# Editing a Nanobody Against a Bacterial Nucleotidyltransferase

The target is a bacterial nucleotidyltransferase, or possibly one domain of it. The site spans strands and loops, with a nonpolar patch of proline and leucine flanked by arginines.

Target sequence: MVAHPGSARAARTARRLSPPRPALVEAHADGTPRRINRQGVGIVREEWRVVDRWWTEEPVHRRYFDVVLETGENAVVYRDDDAGSWFTQRA

Starting nanobody (VHH): EVQLVESGGGLVQPGRSLTLSCAASGFTFRFDIMGWYRQAPGKQRELVAAIDDEDADYADSVKGRFTISRDNAKNSIYLQMNSLRPEDTALYYCAAASYSEGRTYWGQGTQVTVSS

This is the structural model for those sequences.
């Protein structure tokens, strides 16, 4: 059994966010974000994974984090596990 | 073709200083944020310092010892590394993110070895 697109959590997140922007991220050893660009992460509220298009040559393997930055701002950040790159989406 | 080229790595003794440079070329857009990552053998790549125009931030392990700076006229960033420790030994990579291009660009890395 494999994960499919359109999980309620992923769909809910996408409806509230700006388009993704590339980001430089410092992660803890367990992979959770510590800093995003110049901003420290205060709280990681939620974490989830999206696995999609595994049957294609462009699979989606992303680890998402819903965070509150030390500034108090809300953001979603994800890592593309295949490319090792990070992106942010602000609310 | 966008290229980021790091230089300035080498073998130094603990307590000494070293300056890394990263020159960017091959583009007609701007980078919104640039930074330095490092990766030691067997460890994850970690972000050491990041800078937008003039505002910077640092990993806790290097605060007070490392300074990132940016020279837009030369399309370059620098990392001044003071009070080097053996734990700073790593391959150091330049990274730059462009919002307009929707991606992050990476250099090939320059080795820094801090050893007696």
């Amino acid at each position: 059994m494999v994960a499919h697109p359109g999980s309620a959590r992923a769909a809910r997140t996408a409806r509230r966010l700006s388009p993704p922007r590339p980001a430089l991220v410092e992660a803890h050893a367990d992979g959770t974000p510590r800093r995003i660009n110049r901003q420290g992460v205060g709280i990681v509220r939620e974490e989830w994974r999206v696995v999609d298009r595994w049957w294609t040559e462009e699979p989606v393997h992303r680890r998402y984090f819903d965070v509150v930055l030390e500034t108090g701002e809300n953001a979603v950040v994800y890592r593309d596990d295949d490319a090792g790159s990070w992106f942010t989406q602000r609310a | 073709e966008v290229q980021l080229v790091e230089s300035g790595g080498g073998l130094v003794q603990p307590g000494r200083s070293l300056t890394l440079s990263c020159a960017a070329s091959g583009f007609t857009f701007r980078f919104d944020i640039m930074g330095w990552y490092r990766q030691a053998p067997g460890k994850q790549r970690e972000l050491v310092a990041a800078i937008d125009d003039e505002d910077a931030d640092y990993a806790d392990s290097v605060k007070g010892r490392f300074t990132i700076s940016r020279d837009n006229a030369k399309n370059s960033i620098y990392l001044q590394m003071n009070s080097l420790r053996p734990e700073d030994t790593a391959l150091y990579y330049c990274a730059a993110a462009s919002y307009s291009e929707g991606r992050t660009y990476w250099g090939q890395g320059t080795q820094v070895t801090v050893s007696s």

All structures and binding outcomes here are computational estimates, and none has been measured. Residues are numbered sequentially along each chain, not by an antibody scheme. Every edit is in the binder, and each mutant is compared with the parent sequence, the best design up to that point.

## 1. Gly102Leu

Gly102, in CDR3, only grazes target Pro22 and Phe87. How is predicted binding affected by Gly102Leu?

It isn't, really. Leucine brushes the same residues and target Pro20, apparently burying too little surface to matter. The parent sequence stays.

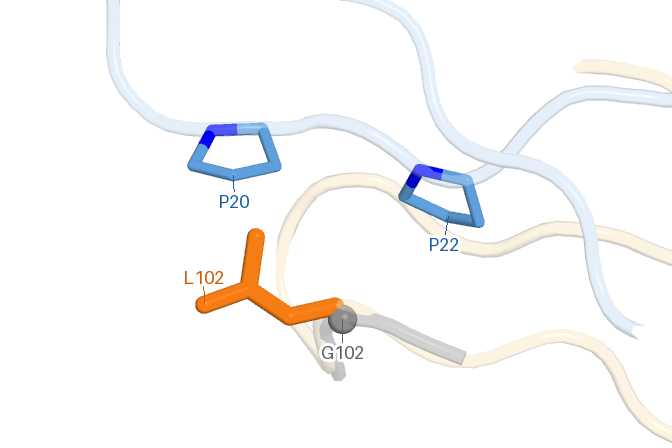
Gly102Leu beside target Pro20 and Pro22, with the old side chain gray, the new one orange and target residues blue. Only one of the repeated predictions is pictured each time, with dashes for its possible hydrogen bonds; some don't hold up in repeat predictions, and the text doesn't count them.

## 2. Asp55Ser/Thr104Ile

Asp55, in CDR2, rests against target Arg38, while Thr104, in CDR3, skims target Pro22, Ala23 and Leu24. Briefly, what does Asp55Ser/Thr104Ile do to modelled binding?

It impairs it greatly, and the mutant cannot be placed reliably on the target. Losing a negative charge beside arginine or adding bulk at 104 could be responsible, but neither edit is tested alone.

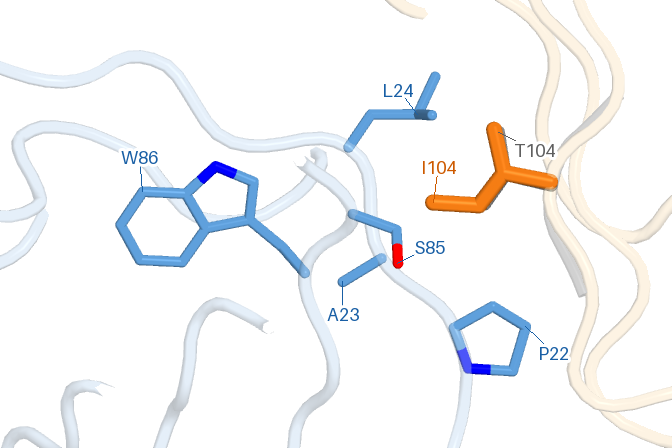
Thr104Ile, laid onto the parent's pose, with target Pro22, Ala23, Leu24, Ser85 and Trp86.

## 3. Ala97Gly/Tyr99Arg

In CDR3, Ala97 sits against target Pro22, and Tyr99 against target Arg21 and Pro22. Which bin does Ala97Gly/Tyr99Arg belong in: stronger binder, weaker binder or no change?

A much weaker binder, as predicted, with no dependable bound arrangement. Glycine removes a methyl group from beside the proline, and arginine replaces an aromatic ring with a positive charge near target Arg21. Either could account for the loss.

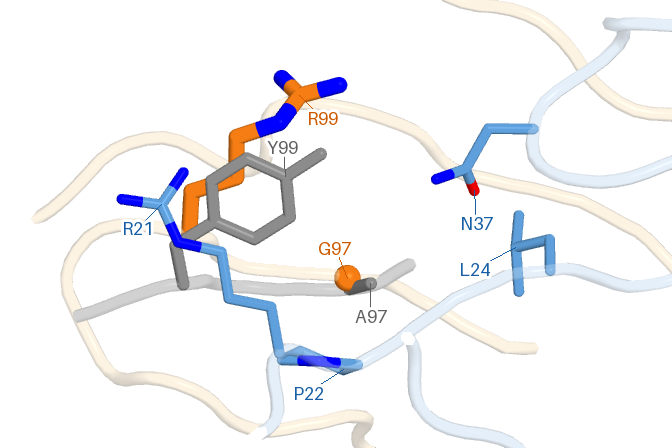
Ala97Gly/Tyr99Arg with target Arg21, Pro22, Leu24 and Asn37.

## 4. Ala95Val

Ala95, at the start of CDR3, just reaches target Leu24. How would you describe the computed impact of Ala95Val on binding?

Negligible, most likely. Valine fits more closely against that leucine, so there seems to be room for it, but the added contact brings no clear benefit. Alanine stays.

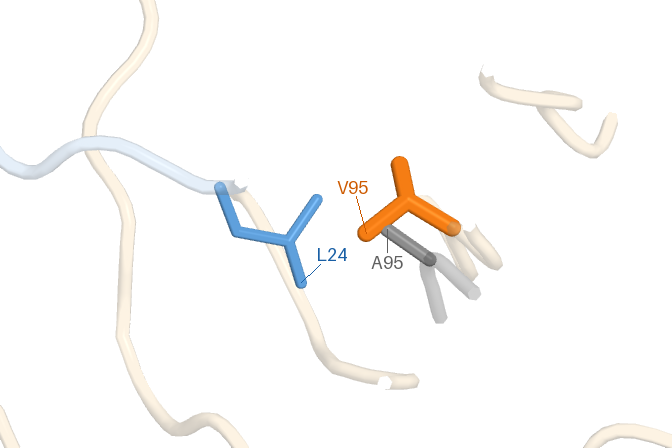
Ala95Val with target Leu24.

## 5. Ile33Glu

Ile33, in CDR1, lies against target Leu24 and Asn37. If Ile33Glu were made, would binding to the target suffer?

Yes, predicted binding would suffer badly, and no trustworthy model of the complex emerges. Glutamate probably spoils a hydrophobic contact, putting a charge that is costly to bury beside the target's leucine.

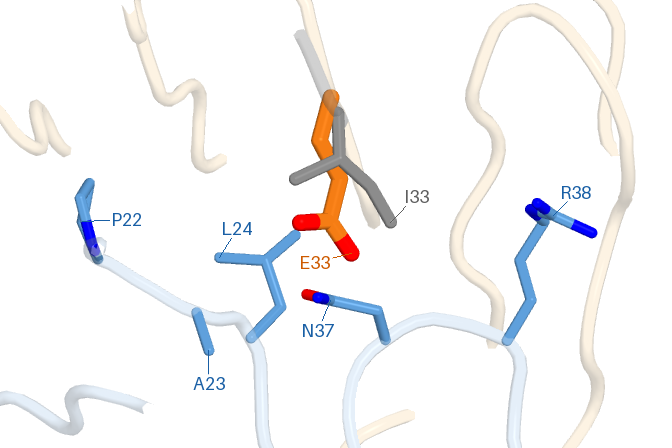
Ile33Glu, laid onto the parent's pose, with target Pro22, Leu24, Asn37 and Arg38.

## 6. Thr104Asn

Thr104 has only light contact with target Pro22, Ala23 and Leu24. What is the expected affinity change for the Thr104Asn mutant?

A decrease. Yet asparagine meets target Pro22 and Ser85 and hydrogen-bonds to the backbone of target Trp86, while binder Asp57 gains a salt bridge to target Arg38. These added contacts do not explain the decline.

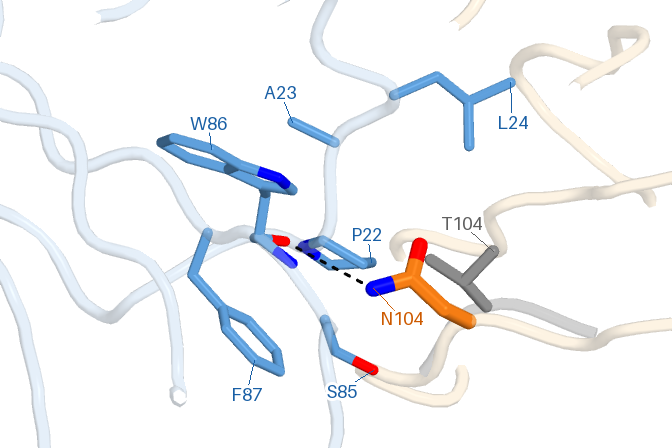
Thr104Asn with target Pro22, Leu24, Ser85, Trp86 and Phe87.

## 7. Ala56Tyr

Ala56, in CDR2, lies just within reach of target Arg38. How is predicted binding affected by Ala56Tyr?

Negatively. The mutant's placement is too uncertain to assign contacts. Tyrosine can stack with arginine, but its large ring may not fit this part of the loop.

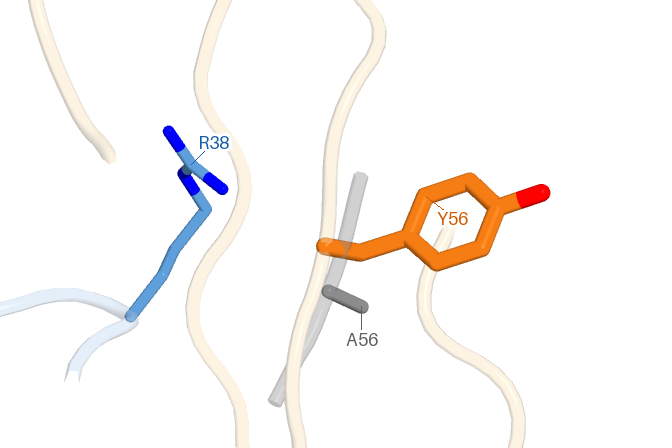
Ala56Tyr with target Arg38.

## 8. Ser98Phe

Ser98, in CDR3, makes glancing contact with target Pro22. In short, what does Ser98Phe do to modelled binding?

It impairs it severely, leaving no credible bound position. Both neighbours, binder Ala97 and Tyr99, rest on that proline, so a bulky ring between them may distort the loop that presents them.

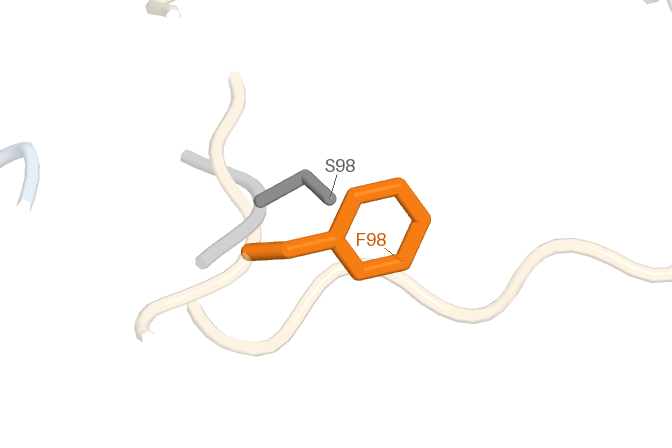
Ser98Phe, with no target residue close enough to be drawn.

## 9. Ala97Phe

The methyl group of Ala97 meets target Pro22. Would you sort Ala97Phe as a stronger binder, a weaker binder or no change?

A far weaker binder is predicted, and its position on the target is unresolved. Aromatic rings often pair well with proline, but this space is probably too tight for one.

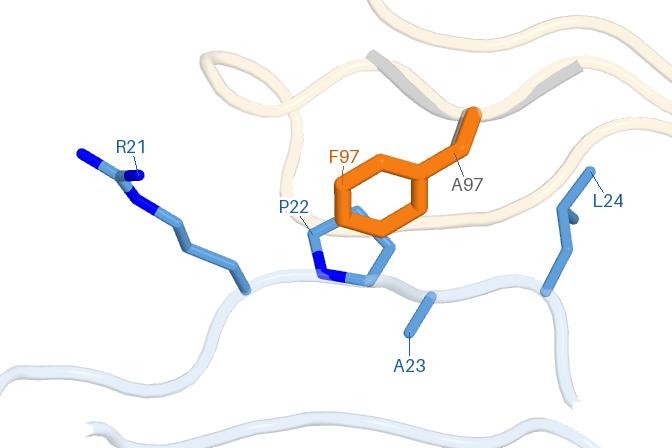
Ala97Phe, laid onto the parent's pose, with target Arg21, Pro22, Ala23 and Leu24.

## 10. Ser98Met

Ser98, on the fringe of target Pro22, now becomes a long, flexible residue. How would you describe the computed impact of Ser98Met on binding?

Negative, most likely, though less so than with phenylalanine. Again no reliable complex emerges. Together the two edits suggest that the loop prefers a small or polar residue here, and tolerates a flexible chain better than a rigid ring.

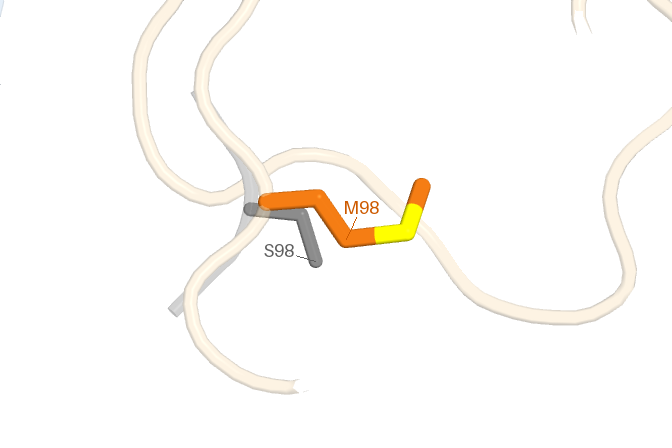
Ser98Met, with no target residue near enough to show.

## 11. Arg30Ser

Arg30, in CDR1, has no consistent contact with the target. If Arg30Ser were made, would binding suffer?

No, predicted binding would actually improve, and Ser30 joins the parent sequence. Serine has no lasting target contact either, although binder Gln44, in the framework, now meets target Ala29. The effect looks indirect. One possibility is that shedding a positive charge suits this arginine-rich site.

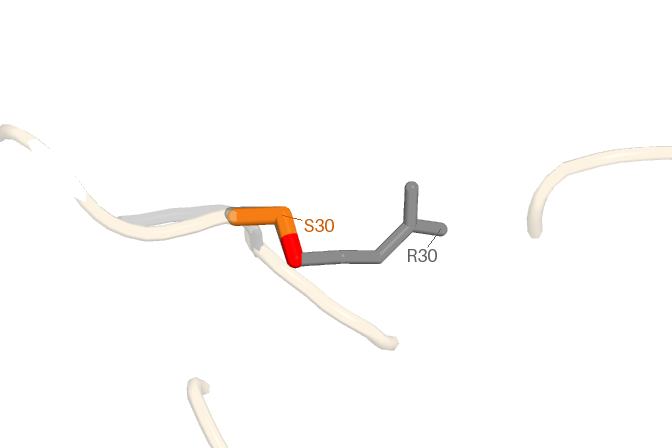
Arg30Ser, with no target residue within drawing range.

## 12. Gly35Pro/Asp52Leu

Gly35, in CDR1, grazes target Leu24. Asp52, in CDR2, lies against target Arg38 and forms a salt bridge with it. What is the expected affinity change for Gly35Pro/Asp52Leu?

A large decrease, with no well-defined bound structure. Leucine cannot keep the salt bridge, and proline may disrupt the strand around binder position 35. Their contributions cannot be separated.

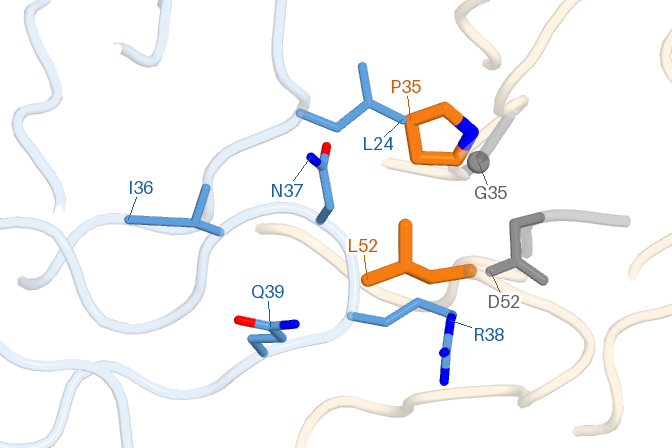
Gly35Pro/Asp52Leu, laid onto the parent's pose, with target Leu24, Ile36, Asn37, Arg38 and Gln39.

## 13. Ala97Val

In the parent sequence, which now carries Ser30, Ala97 still rests on target Pro22. How is predicted binding affected by Ala97Val?

Negatively. Valine extends the contact to target Ala23 and Leu24, and binder Asp60 gains a salt bridge with target Arg34, while binder Gln44 leaves target Ala29. The branched side chain may nudge the nanobody into a less favorable seating.

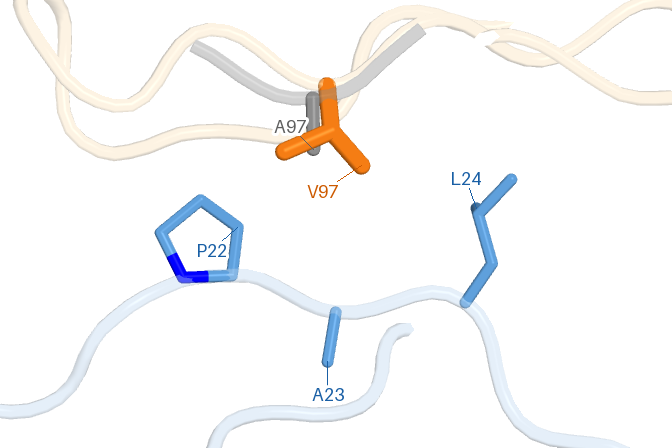
Ala97Val with target Pro22, Ala23 and Leu24.

## 14. Met34Leu

Met34, in CDR1, has marginal contact with target Leu24. Briefly, what does Met34Leu do to modelled binding?

It improves it, and Leu34 is carried forward. Its contact with target Leu24 is just as slight, so the interface offers no explanation. This position usually faces the nanobody's core, where leucine might better support neighbouring Ile33.

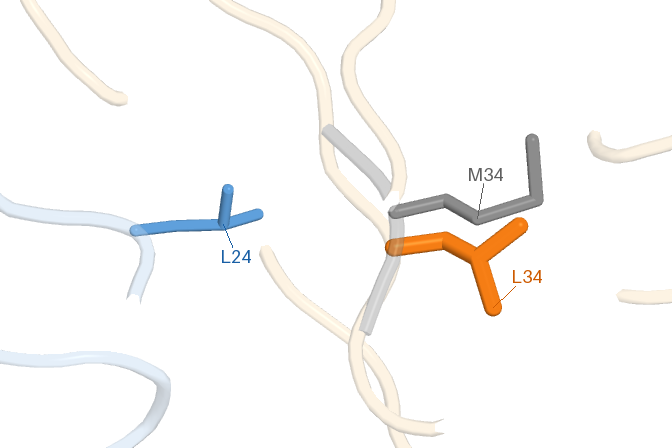
Met34Leu with target Leu24.

## 15. Ala97Val with Leu34

Ala97 sits against target Pro22 in a parent sequence that now includes Leu34. Where does Ala97Val fall here: stronger binder, weaker binder or no change?

A weaker binder, by prediction. Valine again meets target Pro22, Ala23 and Leu24, but a backbone hydrogen bond between binder Leu47 and target Arg35 is lost. In this setting, extra local packing seems to come at a cost elsewhere.

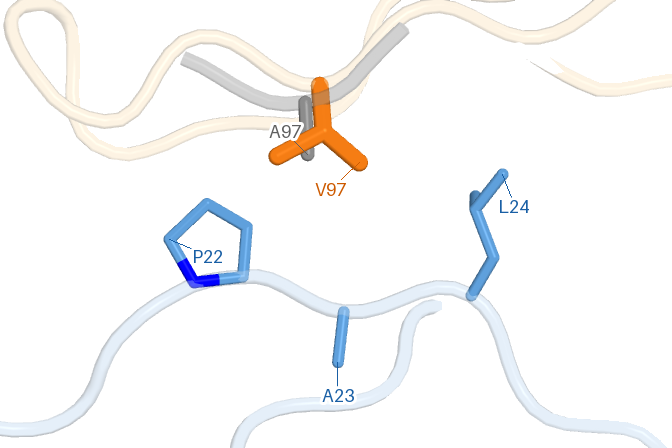
Ala97Val shown with target Pro22, Ala23 and Leu24.

## 16. Asp57Trp/Ala97Val

Asp57, in CDR2, forms a salt bridge with target Arg35 and lies against target Arg38, while Ala97 meets target Pro22. How would you describe the computed impact of Asp57Trp/Ala97Val on binding?

Positive, most likely, and both edits enter the parent sequence. Tryptophan rests on target Asn37 and Arg38 and hydrogen-bonds to the asparagine's backbone, while valine contacts target Pro22 and Leu24. Binder Glu54 gains a salt bridge to target Arg38, and binder Trp106 a hydrogen bond to target Ser85. Against that, binder Asp55 leaves target Arg38, and target Arg35 loses its backbone hydrogen bond with binder Leu47 and sits near the like charge of binder Lys63.

Only Trp57 separates this mutant from mutant 15, so it earns the credit, probably by combining a broad ring with a hydrogen-bond donor. Whether valine helps alongside it is untested.

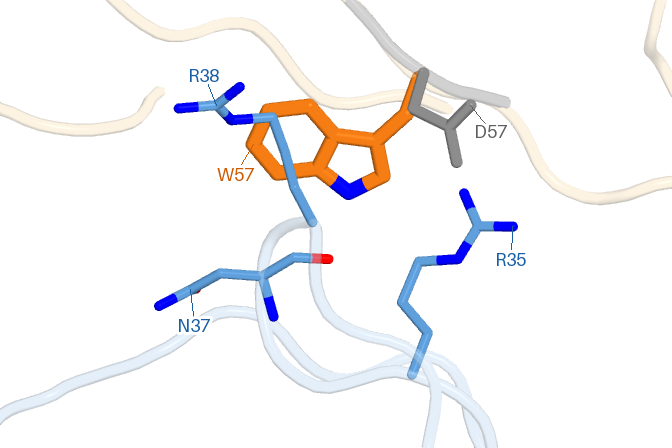
Asp57Trp, with the old binder laid onto the new pose, beside target Arg35, Asn37 and Arg38.

## 17. Trp57Asn

Trp57 covers target Asn37 and Arg38 and hydrogen-bonds to the backbone of the former. If Trp57Asn were made, would binding suffer?

Yes, predicted binding would suffer greatly. Asparagine contacts target Arg35 and Arg38 but has no hold on Asn37, and binder Trp106 loses its bond to target Ser85. Binder Asp55 returns to target Arg38 with a salt bridge and binder Val97 reaches target Ala23, but these gains do not compensate. A small amide apparently cannot replace the indole ring, and Trp57 stays.

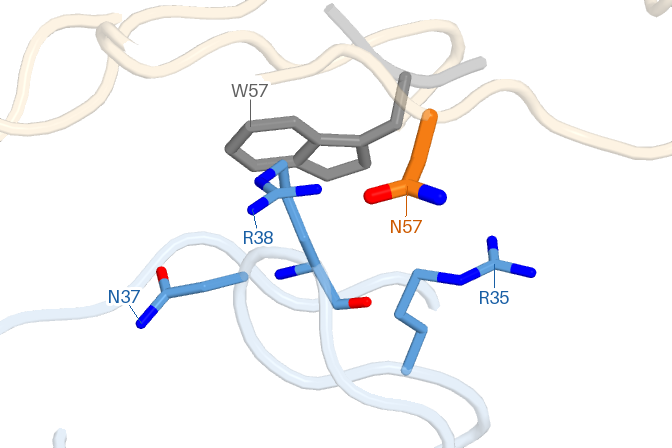
Trp57Asn with target Arg35, Asn37 and Arg38.

## What this target wants from a binder

The best design is mutant 16, which carries Arg30Ser/Met34Leu/Asp57Trp/Ala97Val. It is predicted to bind far better than the starting nanobody, and its interface is modelled with confidence.

Final sequence: EVQLVESGGGLVQPGRSLTLSCAASGFTFSFDILGWYRQAPGKQRELVAAIDDEDAWYADSVKGRFTISRDNAKNSIYLQMNSLRPEDTALYYCAAVSYSEGRTYWGQGTQVTVSS

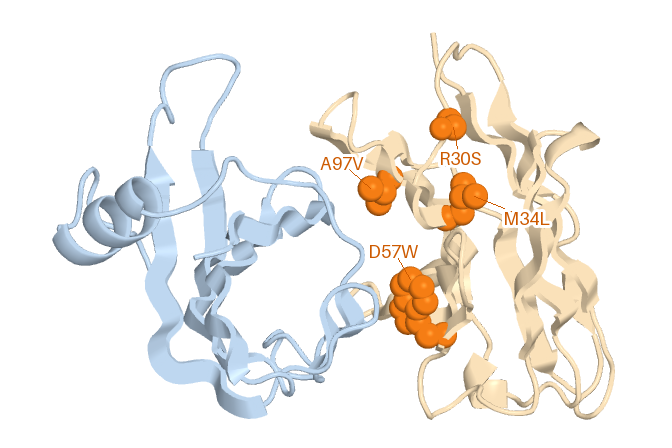
The final complex, with the target pale blue, the binder pale orange and side chains that differ from the start as orange spheres.

The predictions favor nonpolar and aromatic cover for target Pro22 and Leu24. Binder Ile33, Tyr37 and Leu47 surround the leucine, with Tyr37 also hydrogen-bonding to the backbone of target Val25. Binder Tyr99 lies on target Arg21 and Pro22. Position 97 suits a compact side chain: alanine, or valine when accompanied by Trp57.

Around target Asn37 and Arg38, they favor tryptophan at binder position 57, supported by acidic residues. Binder Asp52 and Glu54 pair with target Arg38, and binder Asp60 with target Arg34. Serine at 30 and leucine at 34 also help, despite little or no direct contact.

The predictions disfavor glutamate at binder position 33, large side chains at 56, 97 and 98, and asparagine at 57 or 104. Removing Gly35, Asp52, Asp55 or Tyr99 looks risky too, though that evidence comes only from paired edits. Extra contacts alone are a poor guide, since several mutants gain them and still lose predicted affinity.